Scientist: The target is a DUF5675 family protein from an unclassified Campylobacter, possibly just one domain.
Target sequence: MVKFKLKIERFISGFDWTIGEFRLINEANQPVFNGFTLEPAGSDETKSGLDKRIPQGLYNAKFEYSPRFTPKYKRNLPVLFNEFVSKDRRILIHIGNRGVDTLGCILLGDTWKPNFISNSTATTNKVFDILNDRDFEVEIINKGV
Starting 63-residue minibinder: MKKPRLFKNNDTGDYLLIYETPSGKYKFIFFDKKTGEIFDFELKGYVFDDEFFKRSNFKEVEL

Backbone model:
Amino acid sequence: MVKFKLKIERFISGFDWTIGEFRLINEANQPVFNGFTLEPAGSDETKSGLDKRIPQGLYNAKFEYSPRFTPKYKRNLPVLFNEFVSKDRRILIHIGNRGVDTLGCILLGDTWKPNFISNSTATTNKVFDILNDRDFEVEIINKGV
Amino acid sequence: MKKPRLFKNNDTGDYLLIYETPSGKYKFIFFDKKTGEIFDFELKGYVFDDEFFKRSNFKEVEL
């Protein structure tokens, strides 16, 4: 069964941040939403504790309870995992505008500048509303970063 | 050599300049209007199109 896909293309990276562009693609393979991502810097790293971005590749994403965020946001958040990056690393998509807000995770916004994305609350809520707690896929591509 | 292209975000006042170096690489120069900071990035492997700039809220400005 074809799932929603969040496709992320990382295009600029600084000392402690990475900016990408995302597209949300529905089950009919149509782009339905887009924006920008903010993550930690490279190199790509599978292990926790280094505050580095996860490797490019394909991920499963499931909405799950987060003790940190679910009580505040009144909703579950997507956790990313695959064969190489354990769910125990707790890579989430969550709200935040600056690199210090990533906590090792992926932030969504509607515009970008170095180490900053804007309007993360509205952008993230829109993406989560479209996904509606469904399982989905995340594809991450490094474009020269 | 392709000519440089300048873009402005009319919501923020930020500028983005894209140009090709003599060695064939692309660079971004980003001007943050609020802080006055200038950032210089080398674009490796990124393939941008005009729709990217529309999605980024940047409009091209004539040089």
Where is the site?

Colleague: It spans target strand residues F11, I12, S13, E21, F36, W112 and K113, and loop residues including W17, P114, K143 and G144. All structures and binding changes here are computed, with none confirmed by measurement.

Scientist: Each trial alters the parent, the best binder so far. Would F30→Y, in strand 3, bind more weakly or more strongly?

Colleague: Probably neither; the prediction is roughly equal. The tyrosine keeps phenylalanine's contacts with target K113 and P114 but loses W112. The parent stays.

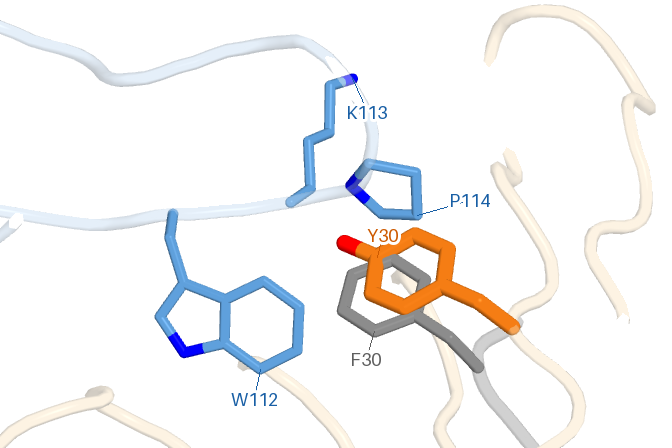
F30→Y beside target W112, K113 and P114, with old side chains gray, new ones orange and target residues blue. These views use one predicted model apiece and draw its polar contacts as dashes; only those that persist from model to model count as bonds in the text.

Scientist: What's the verdict on D32→Y, F39→L, L43→M and G45→E together?

Colleague: Very unfavorable: much weaker predicted binding. In the parent, D32 forms a salt bridge with target K113, and F39 rests on target P114. The variant cannot be placed reliably, and no single substitution can be blamed.

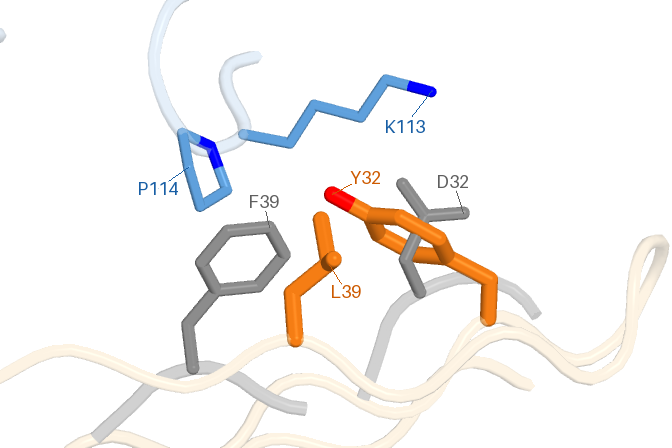
D32→Y and F39→L near target K113 and P114.

Scientist: How does F39→K alone, in strand 4, compare with the parent?

Colleague: It is predicted to underperform, and its placement is uncertain. A flexible, charged lysine is presumably a poor replacement for an aromatic ring against target P114.

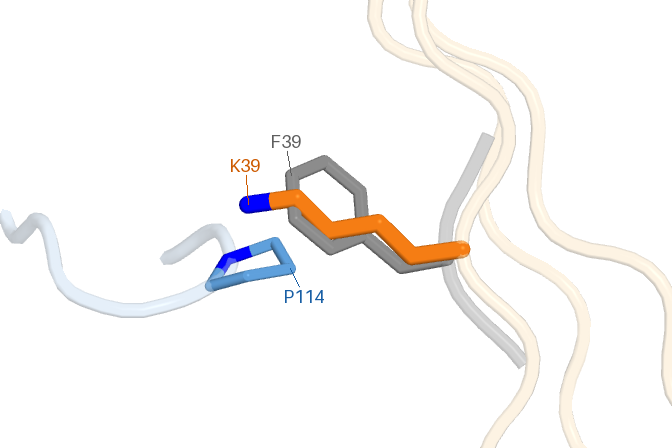
F39→K laid onto the parent's pose, by target P114.

Scientist: If the parent acquires K59→E, in strand 5, which way does binding move?

Colleague: Upward, the prediction says, so this becomes the parent. Neither side chain touches the target consistently, and the contacts don't explain the gain.

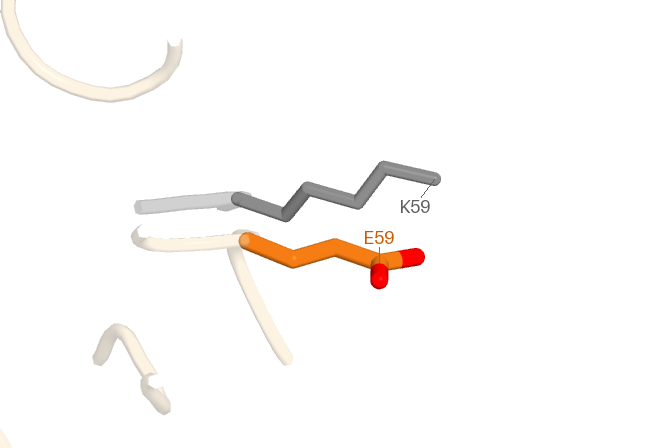
K59→E, with no target residue close enough to draw.

Scientist: I only have budget for improvements. Does F41→L, in strand 4, qualify?

Colleague: It qualifies; predicted binding rises, and it is carried forward. Leucine keeps the ring's contacts with target I12 and W17 while giving up P114. A smaller hydrophobic side chain may fit more comfortably here.

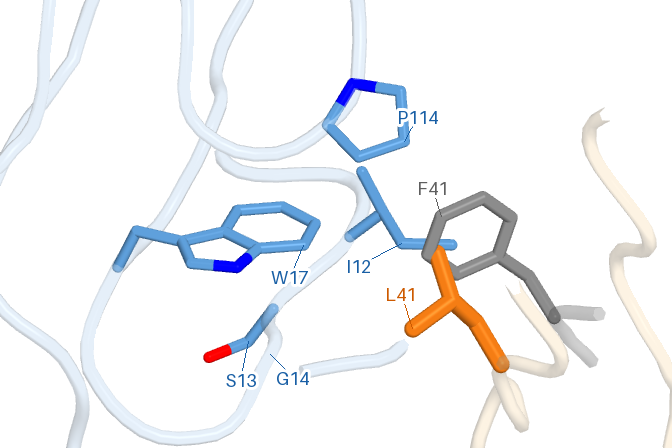
F41→L among target I12, W17 and P114.

Scientist: Would T12→S, F30→Y, F39→W and V47→P together bind more weakly or more strongly?

Colleague: More strongly, by prediction, and all four join the parent. W39 keeps target P114 and adds W17, plausibly through its broader ring. Loop residue P47 touches target F11, K143 and G144, where valine reached only K143. Y30 retains phenylalanine's contacts, and S12 has no lasting ones. The credit belongs to the group.

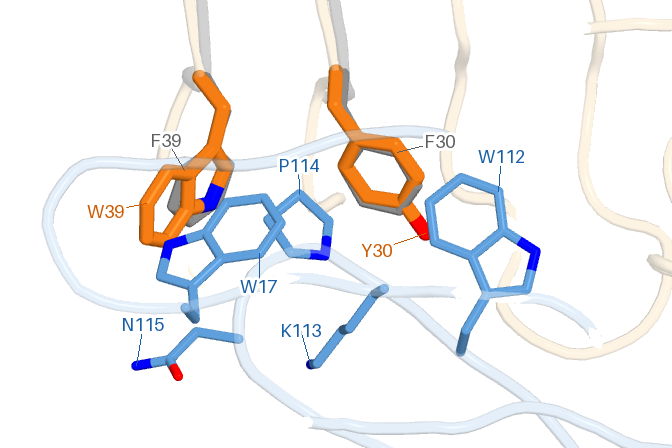
F30→Y and F39→W with target W17, W112, K113 and P114.

Scientist: What's the verdict on F48→Y, in that same loop?

Colleague: Unfavorable: weaker predicted binding. The ring still lies against target F11 and gains a hydrogen bond to its backbone, but binder P47 loses target G144. The bond may not repay the cost of stripping water from the hydroxyl.

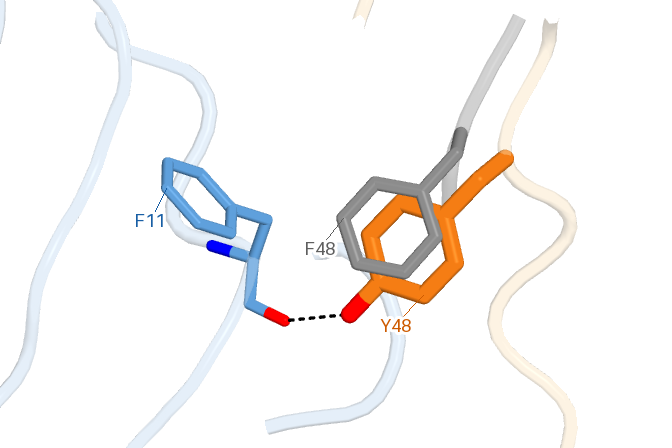
F48→Y next to target F11.

Scientist: How does the combination of F28→L, L43→Y, P47→Y and F52→G compare?

Colleague: It is predicted to underperform badly. L28 loses target W112, and glycine in the helix abandons F52's contacts with target F11 and W112. Y47 hydrogen-bonds to target E9 but leaves F11 and G144. Binder K44 also loses its backbone hydrogen bond to target G144. Removing two aromatic rings probably hurts, though neither change is isolated.

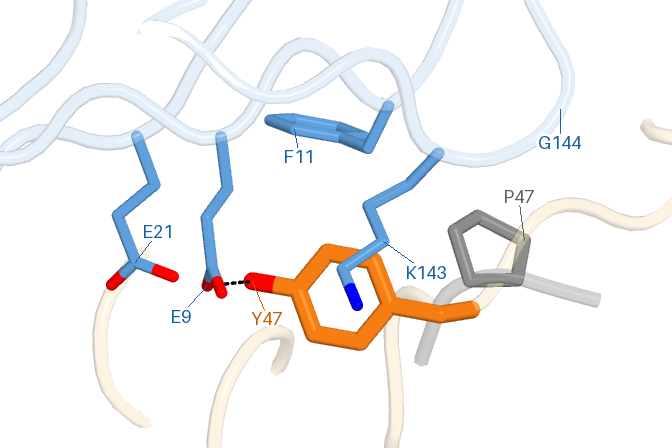
P47→Y with target E9, F11, K143 and G144.

Scientist: If the parent acquires G45→P, in the loop after strand 4, where does binding go?

Colleague: Sharply downward, in the prediction. Proline presses against target G144, which glycine only grazes, but neighboring K44 loses its backbone bond to G144. The loop may need a backbone shape that glycine allows and rigid proline forbids.

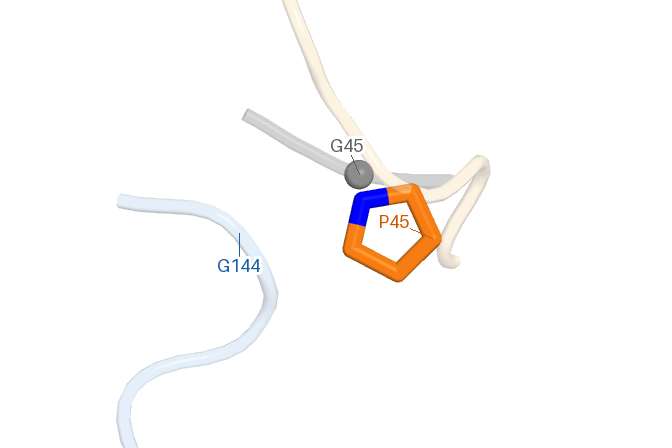
G45→P beside target G144.

Scientist: Does S56→H, in the helix, qualify as an improvement?

Colleague: It doesn't; predicted binding falls steeply. Serine touches and hydrogen-bonds to target W112. Histidine does too, adding target F11, F36 and a hydrogen bond to E21. Yet binder Y30 loses target W112, and the K44 backbone bond breaks. The larger side chain may push the binder out of position.

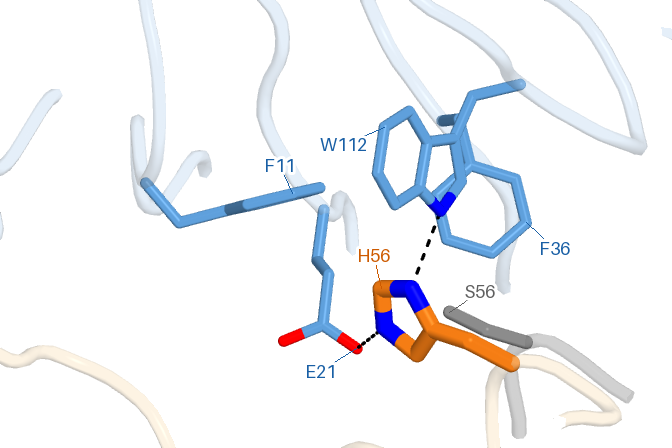
S56→H among target F11, E21, F36 and W112.

Scientist: Would Y30→R bind more weakly or more strongly?

Colleague: More weakly, the prediction suggests. Tyrosine covers target W112, K113 and P114. Arginine bonds to W112's backbone but lies against only K113, and the K44 backbone bond goes again. This patch seems to prefer a ring, and a positive charge beside K113 may be unwelcome.

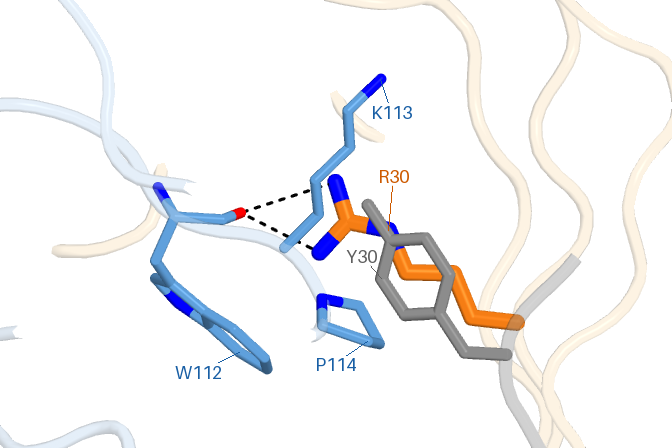
Y30→R against target W112, K113 and P114.

Scientist: What's the verdict on N9→F, in strand 1?

Colleague: Unfavorable: binding is computed to weaken. Phenylalanine reaches target T111, where asparagine has no regular partner, but binder Y30, P47 and R55 each lose a contact. A gain at the edge apparently disturbs the established interface.

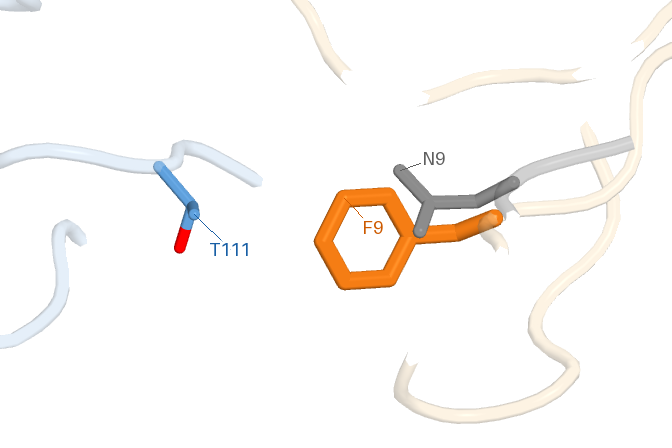
N9→F near target T111.

Scientist: How does F28→I with L43→A, G45→P and S56→M compare?

Colleague: It is predicted to fall far below the parent. I28 loses target W112 and only brushes I12. M56 reaches target F36 but gives up serine's hydrogen bond to W112, and the K44 backbone bond disappears. G45→P is damaging alone, so the others' shares are unclear.

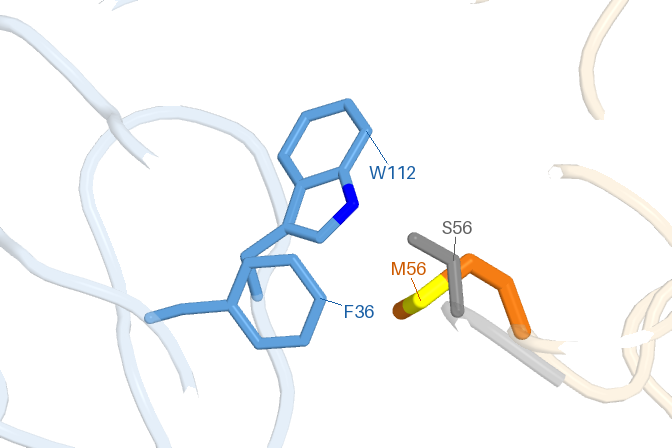
S56→M with target F36 and W112.

Scientist: If the parent instead acquires F28→I, D40→E, G45→P and S56→M, which way does binding move?

Colleague: Far downward, by prediction. Position 40 stays clear of the target, M56 touches target F11, F36 and W112, and binder D14 gains a salt bridge with target K113. But the same losses recur at 28, 44 and 56, so keeping L43 doesn't rescue the shared substitutions.

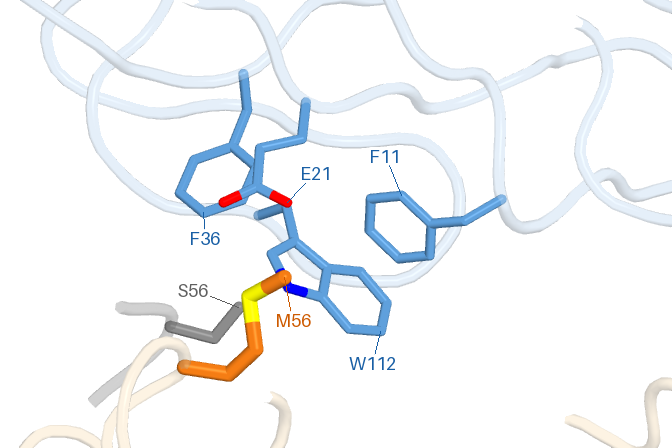
S56→M surrounded by target F11, E21, F36 and W112.

Scientist: Would R55→G, in the helix, earn a place in my budget?

Colleague: It wouldn't; predicted binding drops greatly. The salt bridge with target E21 vanishes, binder F52 leaves target W112, and S56 loses its hydrogen bond there. Arginine probably anchors the helix, which glycine may also loosen.

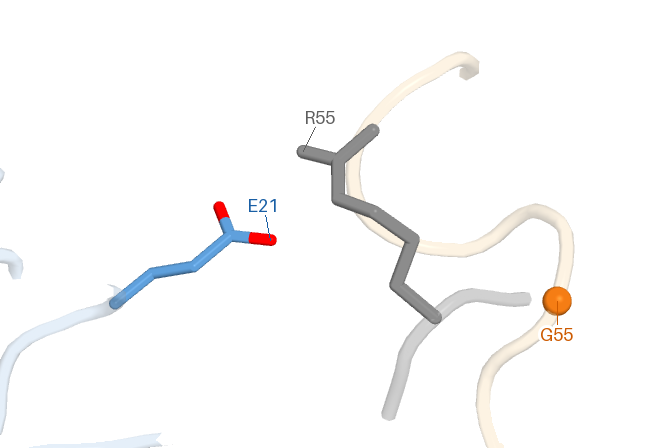
R55→G opposite target E21.

Scientist: Would L41→E, L43→F, F48→H and F58→Y together bind more weakly or more strongly?

Colleague: Probably neither; the prediction is about level, so the parent stays. The binder settles differently. E41 leaves target I12 and hydrogen-bonds to W17 and the F15 backbone, though it nears the like-charged D16. H48 loses target F11, while Y58 bonds to target W112's backbone. New polar contacts may offset lost hydrophobic ones.

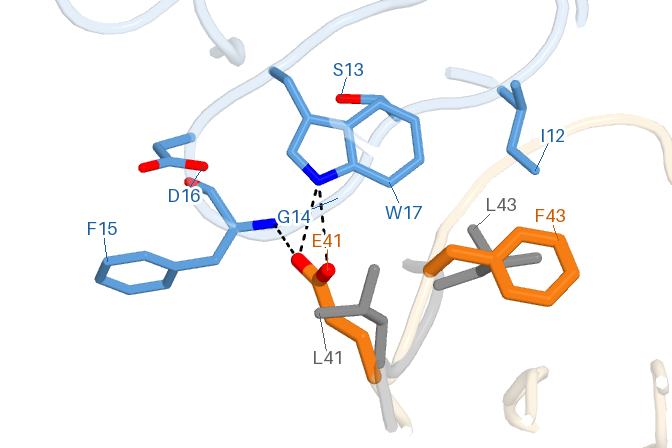
L41→E and L43→F by target I12, F15, D16 and W17, with the old binder laid onto the new pose.

Scientist: What's the verdict on L41→W?

Colleague: Unfavorable: weaker predicted binding. Tryptophan keeps target I12, trades W17 for W112 and bonds to target F11's backbone. Meanwhile, binder F28 loses target I12 and W112, and L43 loses I12. The big ring seems to displace its neighbors, consistent with leucine beating phenylalanine here.

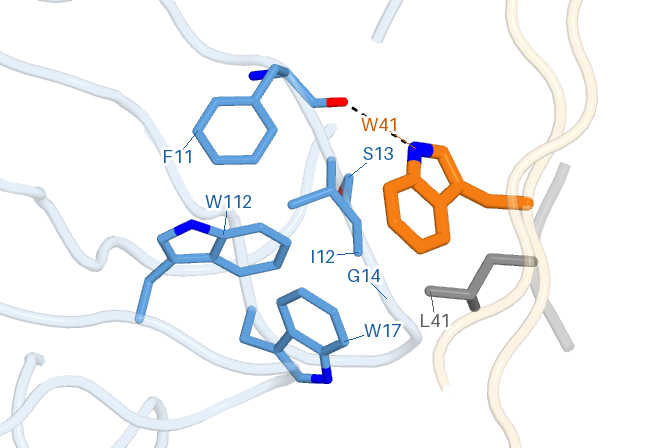
L41→W among target F11, I12, W17 and W112.

Scientist: Which design is best overall?

Colleague: The one carrying T12→S, F30→Y, F39→W, F41→L, V47→P and K59→E. It is predicted to bind far better than the start, with a confidently modelled interface.
Final sequence: MKKPRLFKNNDSGDYLLIYETPSGKYKFIYFDKKTGEIWDLELKGYPFDDEFFKRSNFEEVEL

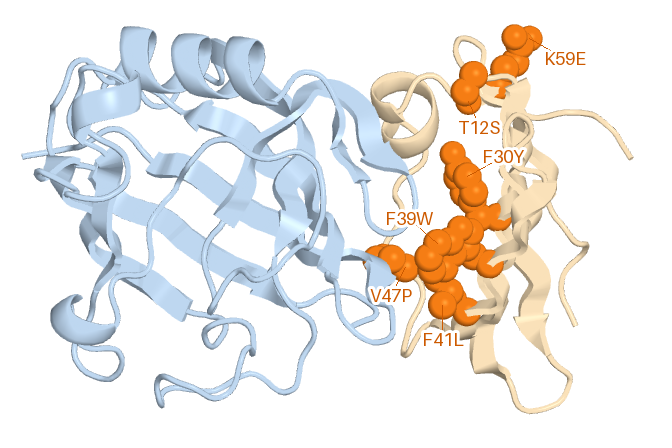
The final complex, with the target pale blue, the binder pale orange and changed side chains as orange spheres.

Scientist: What does this target want from a binder?

Colleague: The predictions favor hydrophobic cover over target F11, I12, W17, W112 and P114. That means aromatic rings at binder positions 30 and 39, phenylalanine at 48 and compact leucine at 41. F28, L43, P47, F52 and F58 complete the cover, though none is tested alone.

Around it, they favor R55 paired with target E21, a small S56 hydrogen-bonding to target W112, and glycine at 45, apparently preserving K44's backbone bond to target G144. D32's salt bridge with target K113 and the unexplained glutamate at 59 also remain.

They disfavor positive charges at 30 and 39, proline at 45, and added bulk at 9, 41 or 56. New contacts seldom pay when they dislodge existing ones.